# Side-chain changes in a minibinder for a winged helix-turn-helix protein

The target was a winged helix-turn-helix domain-containing protein from Pseudomonadota.

Target sequence: MTARLRYQVRIMLDDKIALGPGKASLLEAIGRHGSISAAAREMGMSYTRAWALVDAMNRCFRQPLVLTVTGGKRGGGAEVSEAGYEVLRQYRAMEAAADGALEGLFDAMRPSLRDRPDLPEESSR

Starting minibinder: MSESEREARRRELKAEADAKRAQDDARVLRIMELKASGNPDKDEMRRLYEEGKEIGGRILDIYDQLGPEGIEKAAEVDVRQELIRRIYEDVMQ

Here is the predicted structure of the unmutated complex.
Amino acid sequence: MTARLRYQVRIMLDDKIALGPGKASLLEAIGRHGSISAAAREMGMSYTRAWALVDAMNRCFRQPLVLTVTGGKRGGGAEVSEAGYEVLRQYRAMEAAADGALEGLFDAMRPSLRDRPDLPEESSR
Amino acid sequence: MSESEREARRRELKAEADAKRAQDDARVLRIMELKASGNPDKDEMRRLYEEGKEIGGRILDIYDQLGPEGIEKAAEVDVRQELIRRIYEDVMQ
């Protein structure tokens, strides 16, 4: 069976994505590393892009999700706040609930799907 | 940690990162020389590129410890790293 359900949960605040799969993964990586630079490296993105995502998240939530630490004893540059961990937990719970709610509905549609798409002739040549 | 101690720590971190960037200048110059060569030594280019990823990562880790104060300097490192990556791909293709 090659058919699968693919979707993303994105929390919008006005026209900004407050939280989505990429930002949630970045939060998790920051929590593991204590460092935005190490998290960015793990995710294959530039440091300035990771910082822009952190800044965007912090602008969307009442309390910052990522806190910066200057000159820390262990050399850490960042940490996920208590609010950040709670928001992350809530976000992952939303994904789990959606997975559960959609599973049966998708299974009901499955008999209507072909095994493979019926593709048109690409070129007359 | 007192405010005076935090400021002293920031100065130390900045000085350390700046020194590491300066130490790395010879490697970047050599990469530019290899790029300009008609027949660059690809083994040397690969070694210099891999060293630079490690060195760049350490520099970014230091600037990261400065928090918002380090962003401008870290952006310069990001730009340098991206330029070097493009040169490497051109030479090694």

All structures and binding effects here were computed, so they are plausible estimates rather than measurements.

## 1. Position 64

The first mutant had phenylalanine in place of Asp64, in binder helix 2. The aspartate had hydrogen-bonded to the target's Ser35, Ser37 and Tyr47 and the backbone of Ile36 and Ser37.

The swap was predicted to leave a far weaker binder, and the starting design remained the current lead. No reliable pose emerged. In this setting, the ring presumably could not repay the lost hydrogen bonds.

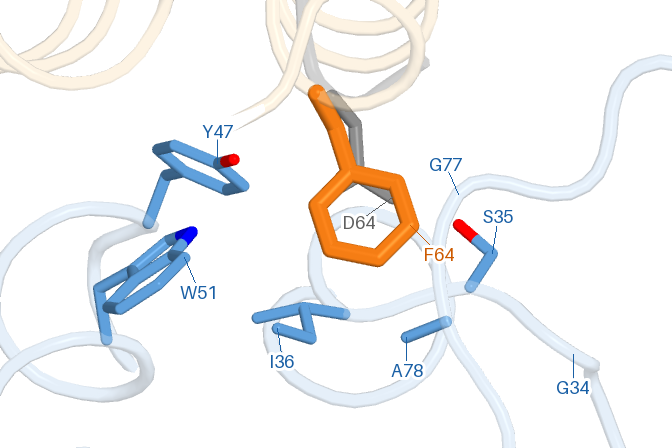
Overlay of phenylalanine in place of Asp64 near target Ser35, Ile36 and Tyr47, with the old side chain gray, the new one orange and target residues blue. Each close-up shows one of several predicted models, with close polar atoms joined by dashes; the text follows the consensus of the predictions, so the two can differ.

## 2. Positions 60 and 61

Glutamines went in place of Leu60 and Asp61 in helix 2. Leu60 had rested against target Tyr47, while Asp61 hydrogen-bonded to target Ser37 and formed a salt bridge with Arg41.

Modeling suggested a large loss of affinity, and both mutations were dropped. The binder's placement became uncertain. Losing either the nonpolar contact or the charge pair could have been responsible.

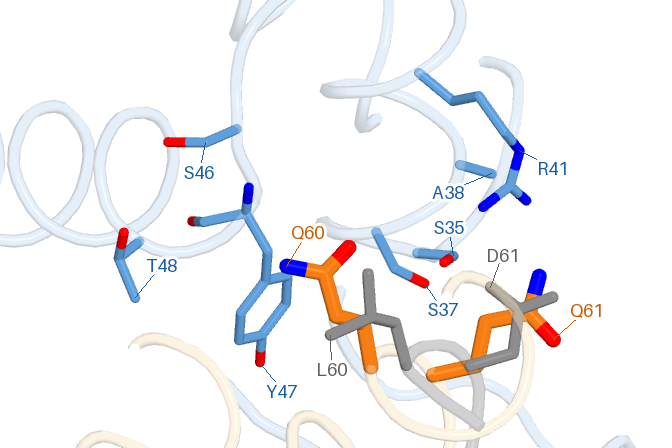
Overlay of glutamines in place of Leu60 and Asp61, near target Ser37, Arg41 and Tyr47.

## 3. Position 78

Methionine went in place of Asp78 in helix 3. The aspartate had hydrogen-bonded to the backbone of target Tyr47 and Thr48 and to the Thr48 side chain.

One would expect this mutant to bind far more weakly than the current lead, so it was discarded. It found no convincing pose. Carboxylates suit exposed backbone NH groups at the start of a helix, a role methionine probably could not fill.

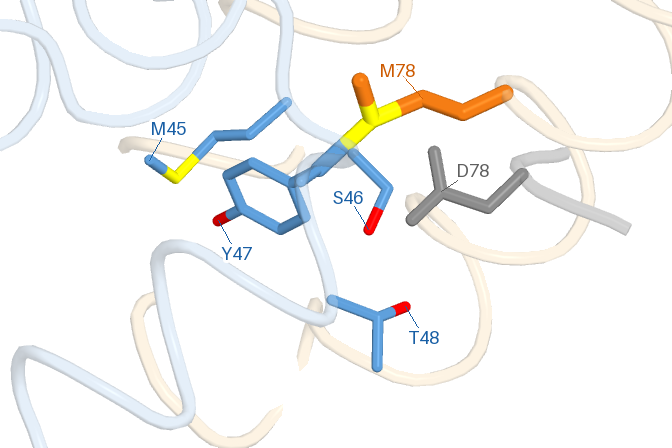
Methionine in place of Asp78, beside target Ser46, Tyr47 and Thr48.

## 4. Positions 60 and 64

Phenylalanines went in place of both Leu60, which had touched target Tyr47, and Asp64, with its hydrogen bonds around target Ser37.

The binder was now predicted to bind more readily, and this mutant became the current lead. Its pose shifted. Phe60 packed against target Ile36, Ser37, Tyr47, Thr48 and Trp51, and Phe64 against Ile36, Trp51, Thr68 and Ala78. Binder Lys53 and Gly57 gained backbone hydrogen bonds to the target, while Asp61 lost its salt bridge.

Together, the rings apparently replaced a polar anchor with a hydrophobic cluster. Given the first mutant, Phe64 seemed to depend on Phe60, which was never tested alone.

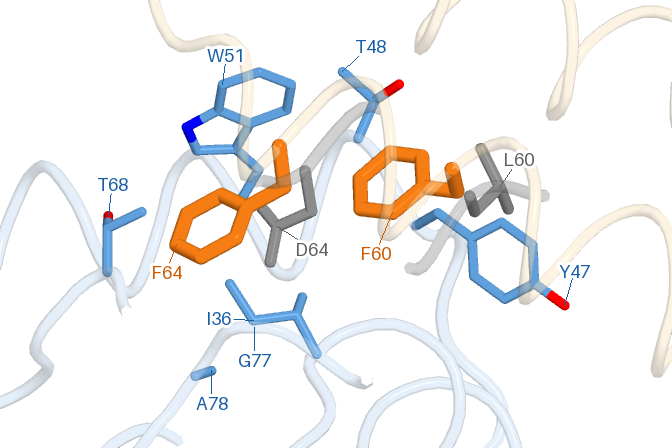
Overlay of phenylalanines in place of Leu60 and Asp64, near target Ile36, Tyr47 and Trp51.

## 5. Position 77

Methionine went in place of Val77, a helix 3 residue lying against target Tyr47.

Swapping it in gave a weaker predicted binder, so valine stayed. Met77 still touched Tyr47, but binder Phe60 lost target Thr48 and binder Ala74 lost target Trp51. The longer side chain may have disturbed the neighboring packing.

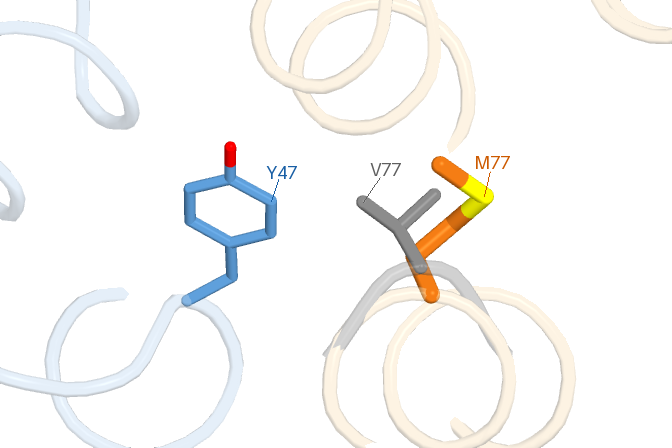
Methionine in place of Val77, beside target Tyr47.

## 6. Positions 58 and 74

This mutant had serine in place of Arg58 (helix 2) and glutamate in place of Ala74 (helix 3). Arg58 had hydrogen-bonded to the backbone of target Gly75, and Ala74 had packed against target Trp51.

Modeling suggested that affinity fell sharply, and neither mutation was kept. No dependable complex formed. Serine was probably too short to reach Gly75, and glutamate may have crowded a charge against Trp51, but the effects could not be separated.

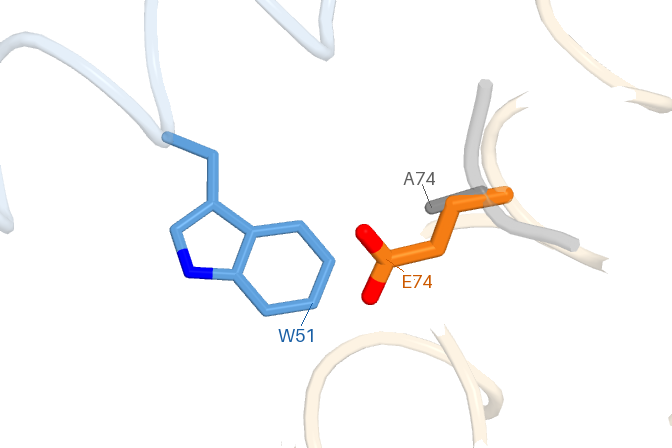
Overlay of glutamate in place of Ala74, near target Trp51.

## 7. Positions 54 and 57

In helix 2, glutamine went in place of Glu54, which had no consistent target contact, and valine in place of Gly57, whose backbone hydrogen-bonded to target Ser37.

Much weaker binding would be expected of this mutant, and the current lead stood. The pose was unresolved. Valine may have obstructed the close approach that glycine allowed, although losing the Glu54 charge could also have mattered.

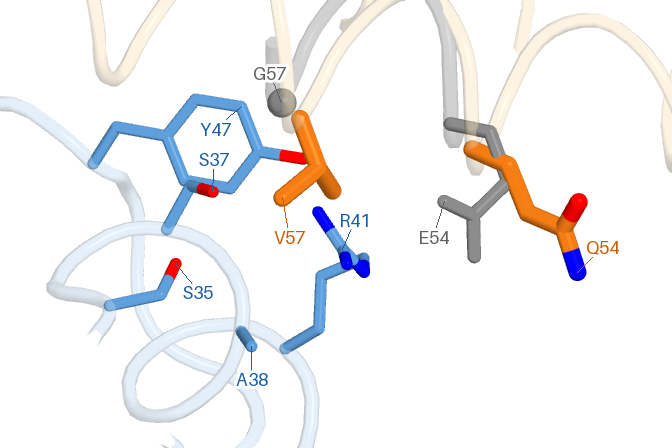
Overlay of glutamine in place of Glu54 and valine in place of Gly57, near target Ser37 and Arg41.

## 8. Position 58

Methionine went in place of Arg58, the helix 2 residue bonded to the backbone of target Gly75.

The binder was now predicted to bind far less readily, and arginine was retained. No trustworthy pose was found. Methionine has length but no side-chain hydrogen-bond donor, which suggested that this glycine-rich target loop needed a long, polar partner.

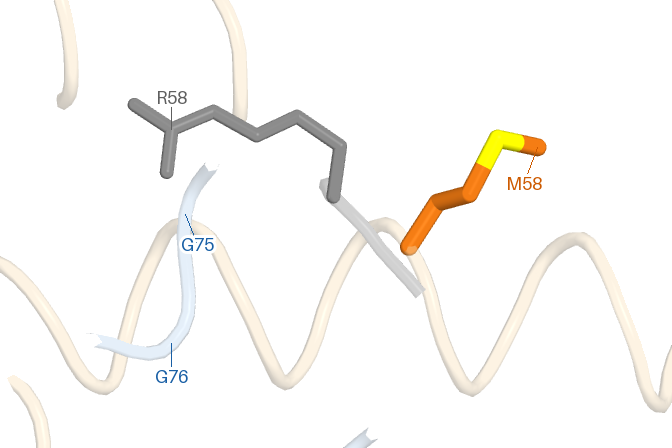
Methionine in place of Arg58, near target Gly75 and Gly76.

## 9. Position 64

Leucine went in place of Phe64, which had packed against target Ile36, Trp51, Thr68 and Ala78.

The exchange was predicted to weaken binding and was not carried forward. Leu64 reached only Ile36 and Trp51, and binder Phe60 lost both of those contacts. Leucine was probably too small to fill the site and support the neighboring ring.

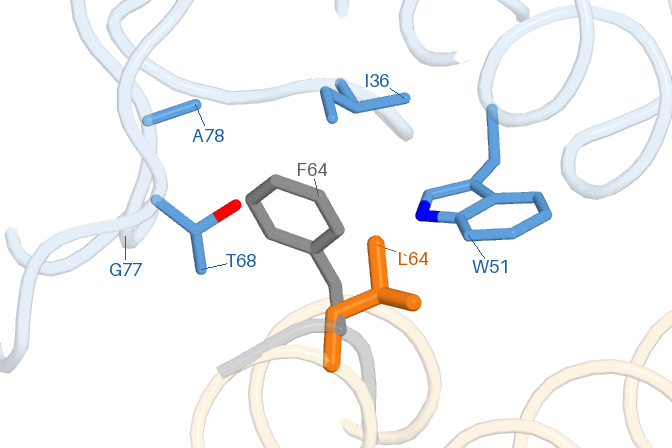
Leucine in place of Phe64, near target Ile36, Trp51, Thr68 and Ala78.

## 10. Position 81

Arginine went in place of Gln81 in helix 3, which had both packed against and hydrogen-bonded to target Tyr47.

Modeling suggested a gain in affinity, making this mutant the current lead. Arg81 kept the packing but showed no hydrogen bond here, so the contacts did not explain the gain. A cation–π interaction with the tyrosine was one possibility.

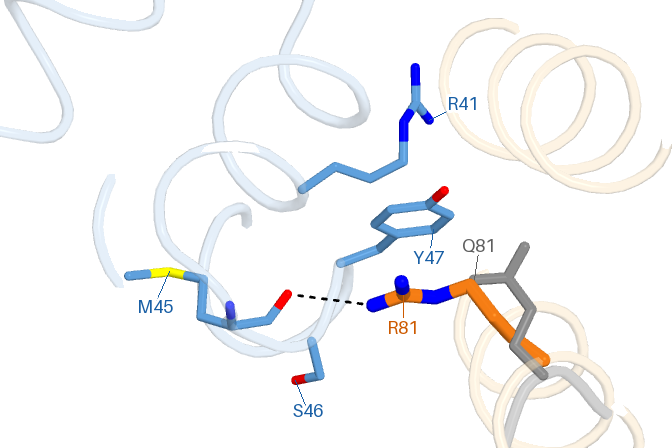
Arginine in place of Gln81, near target Ser46 and Tyr47.

## 11. Position 53

Glutamate went in place of Lys53 in helix 2, whose backbone had hydrogen-bonded to target Arg41.

One would expect tighter binding from this mutant, which took over as the current lead. Glu53 kept that bond, added a backbone hydrogen bond to target Tyr47 and packed against Arg41. A negative charge likely suited the arginine's surroundings better, though no salt bridge appeared.

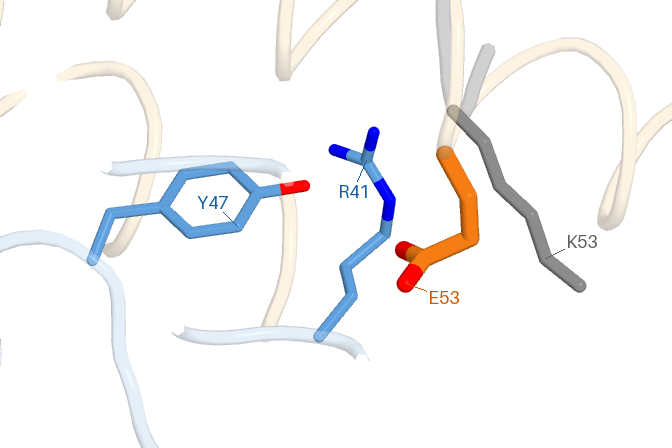
Glutamate in place of Lys53, near target Arg41 and Tyr47.

## 12. Position 13

Isoleucine went in place of Leu13 in helix 1, a residue without lasting target contacts.

The binder was now predicted to bind much less readily, so leucine stayed. Ile13 made no steady contact either. Binder Glu54 gained a salt bridge to target Arg41, but binder Arg58, Phe60 and Asp61 lost target Gly75, Ile36 and Gly76, respectively. The effect seemed indirect, perhaps because β-branching altered how the binder's helices packed.

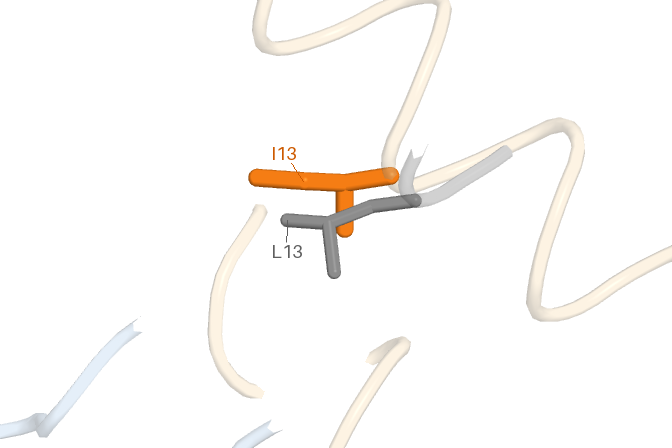
Overlay of isoleucine in place of Leu13, with no target residue close enough to draw.

## 13. Position 78

Threonine went in place of Asp78, which had packed against target Ser46, Tyr47 and Thr48 and hydrogen-bonded to the last two.

Swapping it in left a far weaker predicted binder, and aspartate was kept. Thr78 touched target Tyr47, Thr48 and Trp51 but made none of the hydrogen bonds, and both binder phenylalanines lost contacts. As with methionine, a neutral side chain apparently could not replace the carboxylate.

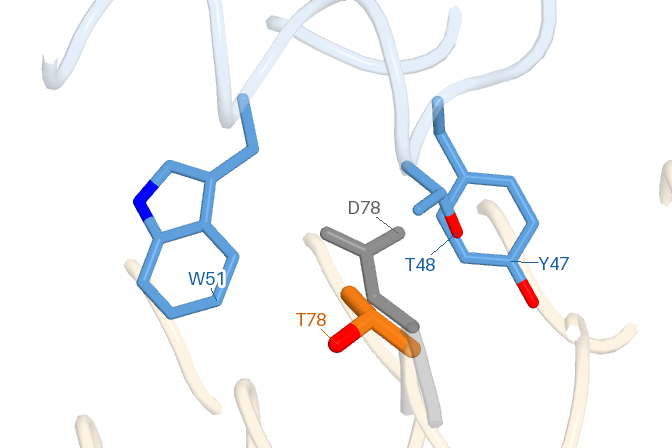
Overlay of threonine in place of Asp78, near target Tyr47, Thr48 and Trp51.

## 14. Position 75

Valine went in place of Ala75, a helix 3 residue that only grazed target Thr48.

Modeling suggested that the binder roughly retained its affinity, and the current lead was unchanged. Val75 was just as marginal a contact, so this position probably lay at the edge of the interface.

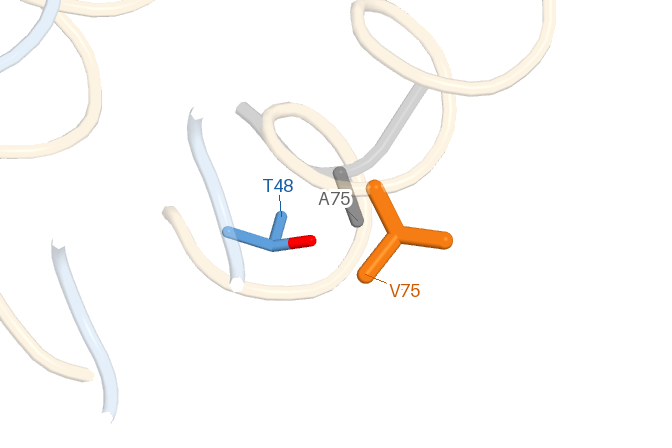
Valine in place of Ala75, near target Thr48.

## 15. Position 53

Leucine went in place of Glu53, which had packed against target Arg41 and made backbone hydrogen bonds to Arg41 and Tyr47.

This mutant would be expected to bind more weakly, and it was set aside. Leu53 merely brushed both residues. Together with the lysine comparison, this suggested that the acidic side chain itself helped.

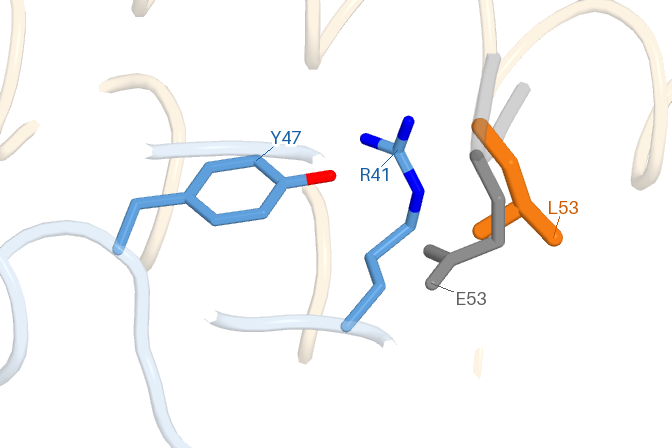
Leucine in place of Glu53, near target Arg41 and Tyr47.

## 16. Positions 60 and 81

Tyrosine went in place of Phe60, and lysine in place of Arg81. Phe60 had nestled among target Ile36, Ser37, Tyr47, Thr48 and Trp51, while Arg81 lay against Tyr47.

The binder was now predicted to bind far less readily, and both mutations were dropped. No credible pose resulted. A buried hydroxyl or the loss of arginine's flat guanidinium group might each have been costly.

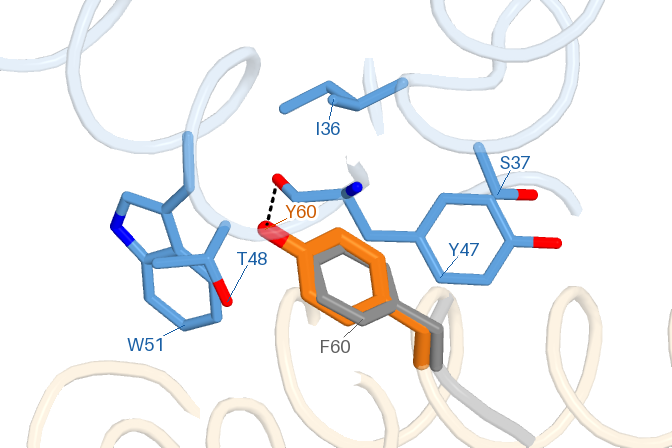
Tyrosine in place of Phe60, among target Ile36, Tyr47 and Trp51.

## 17. Position 65

Isoleucine went in place of Gln65 in helix 2. The glutamine had hydrogen-bonded to the backbone of target Gly71 and Gly75 and touched Gly77.

The swap gave a stronger predicted binder, which became the current lead. Ile65 packed against target Gly76 and Gly77. Binder Arg9 gained hydrogen bonds to the backbone of target Thr70 and Gly75, and binder Arg58 to that of Gly76, although Phe60, Asp61 and Phe64 each lost a contact. Isoleucine may have given the loop a nonpolar resting surface while the arginines satisfied its backbone.

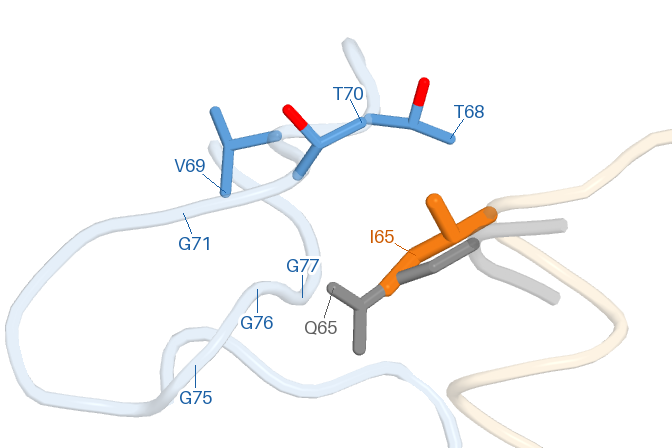
Isoleucine in place of Gln65, near target Gly71, Gly75, Gly76 and Gly77.

## What the predictions favored

The best design carried Glu53, Phe60, Phe64, Ile65 and Arg81. It was predicted to bind far better than the starting design, with a confidently modeled interface.

Final sequence: MSESEREARRRELKAEADAKRAQDDARVLRIMELKASGNPDKDEMRRLYEEGEEIGGRIFDIYFILGPEGIEKAAEVDVRRELIRRIYEDVMQ

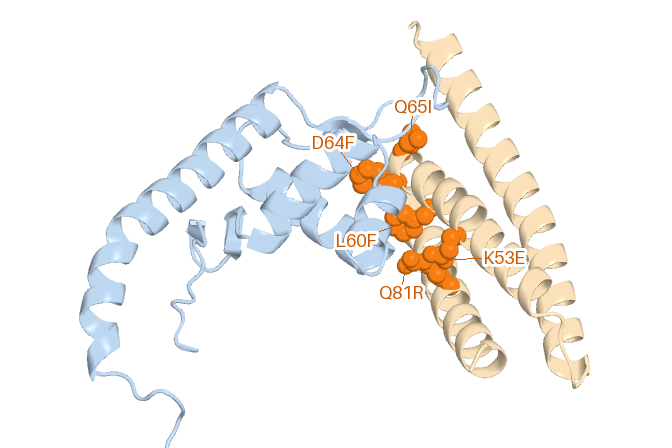
The final complex, with the target pale blue, the binder pale orange and side chains that differ from the start as orange spheres.

The predictions favored paired phenylalanines at binder positions 60 and 64, covering the target's hydrophobic surface around Ile36 and Trp51. Binder Ile71 and Ala74 also met Trp51, while Val77 and Arg81 lay against target Tyr47.

Around this core, they favored aspartate at binder position 78 for the backbone of target Tyr47 and Thr48, and glutamate at 53 beside target Arg41. Binder Gly57 and Asp61 hydrogen-bonded to target Ser37, though neither was varied alone. The target's glycine-rich loop was best served by binder Ile65 for packing, with Arg9 and Arg58 as hydrogen-bond donors.

The predictions argued against losing the charged groups at binder positions 53, 58 and 78, shrinking Phe64, lengthening Val77, or introducing Phe64 without Phe60. They also disfavored isoleucine at 13, even though that position made no steady contact with the target.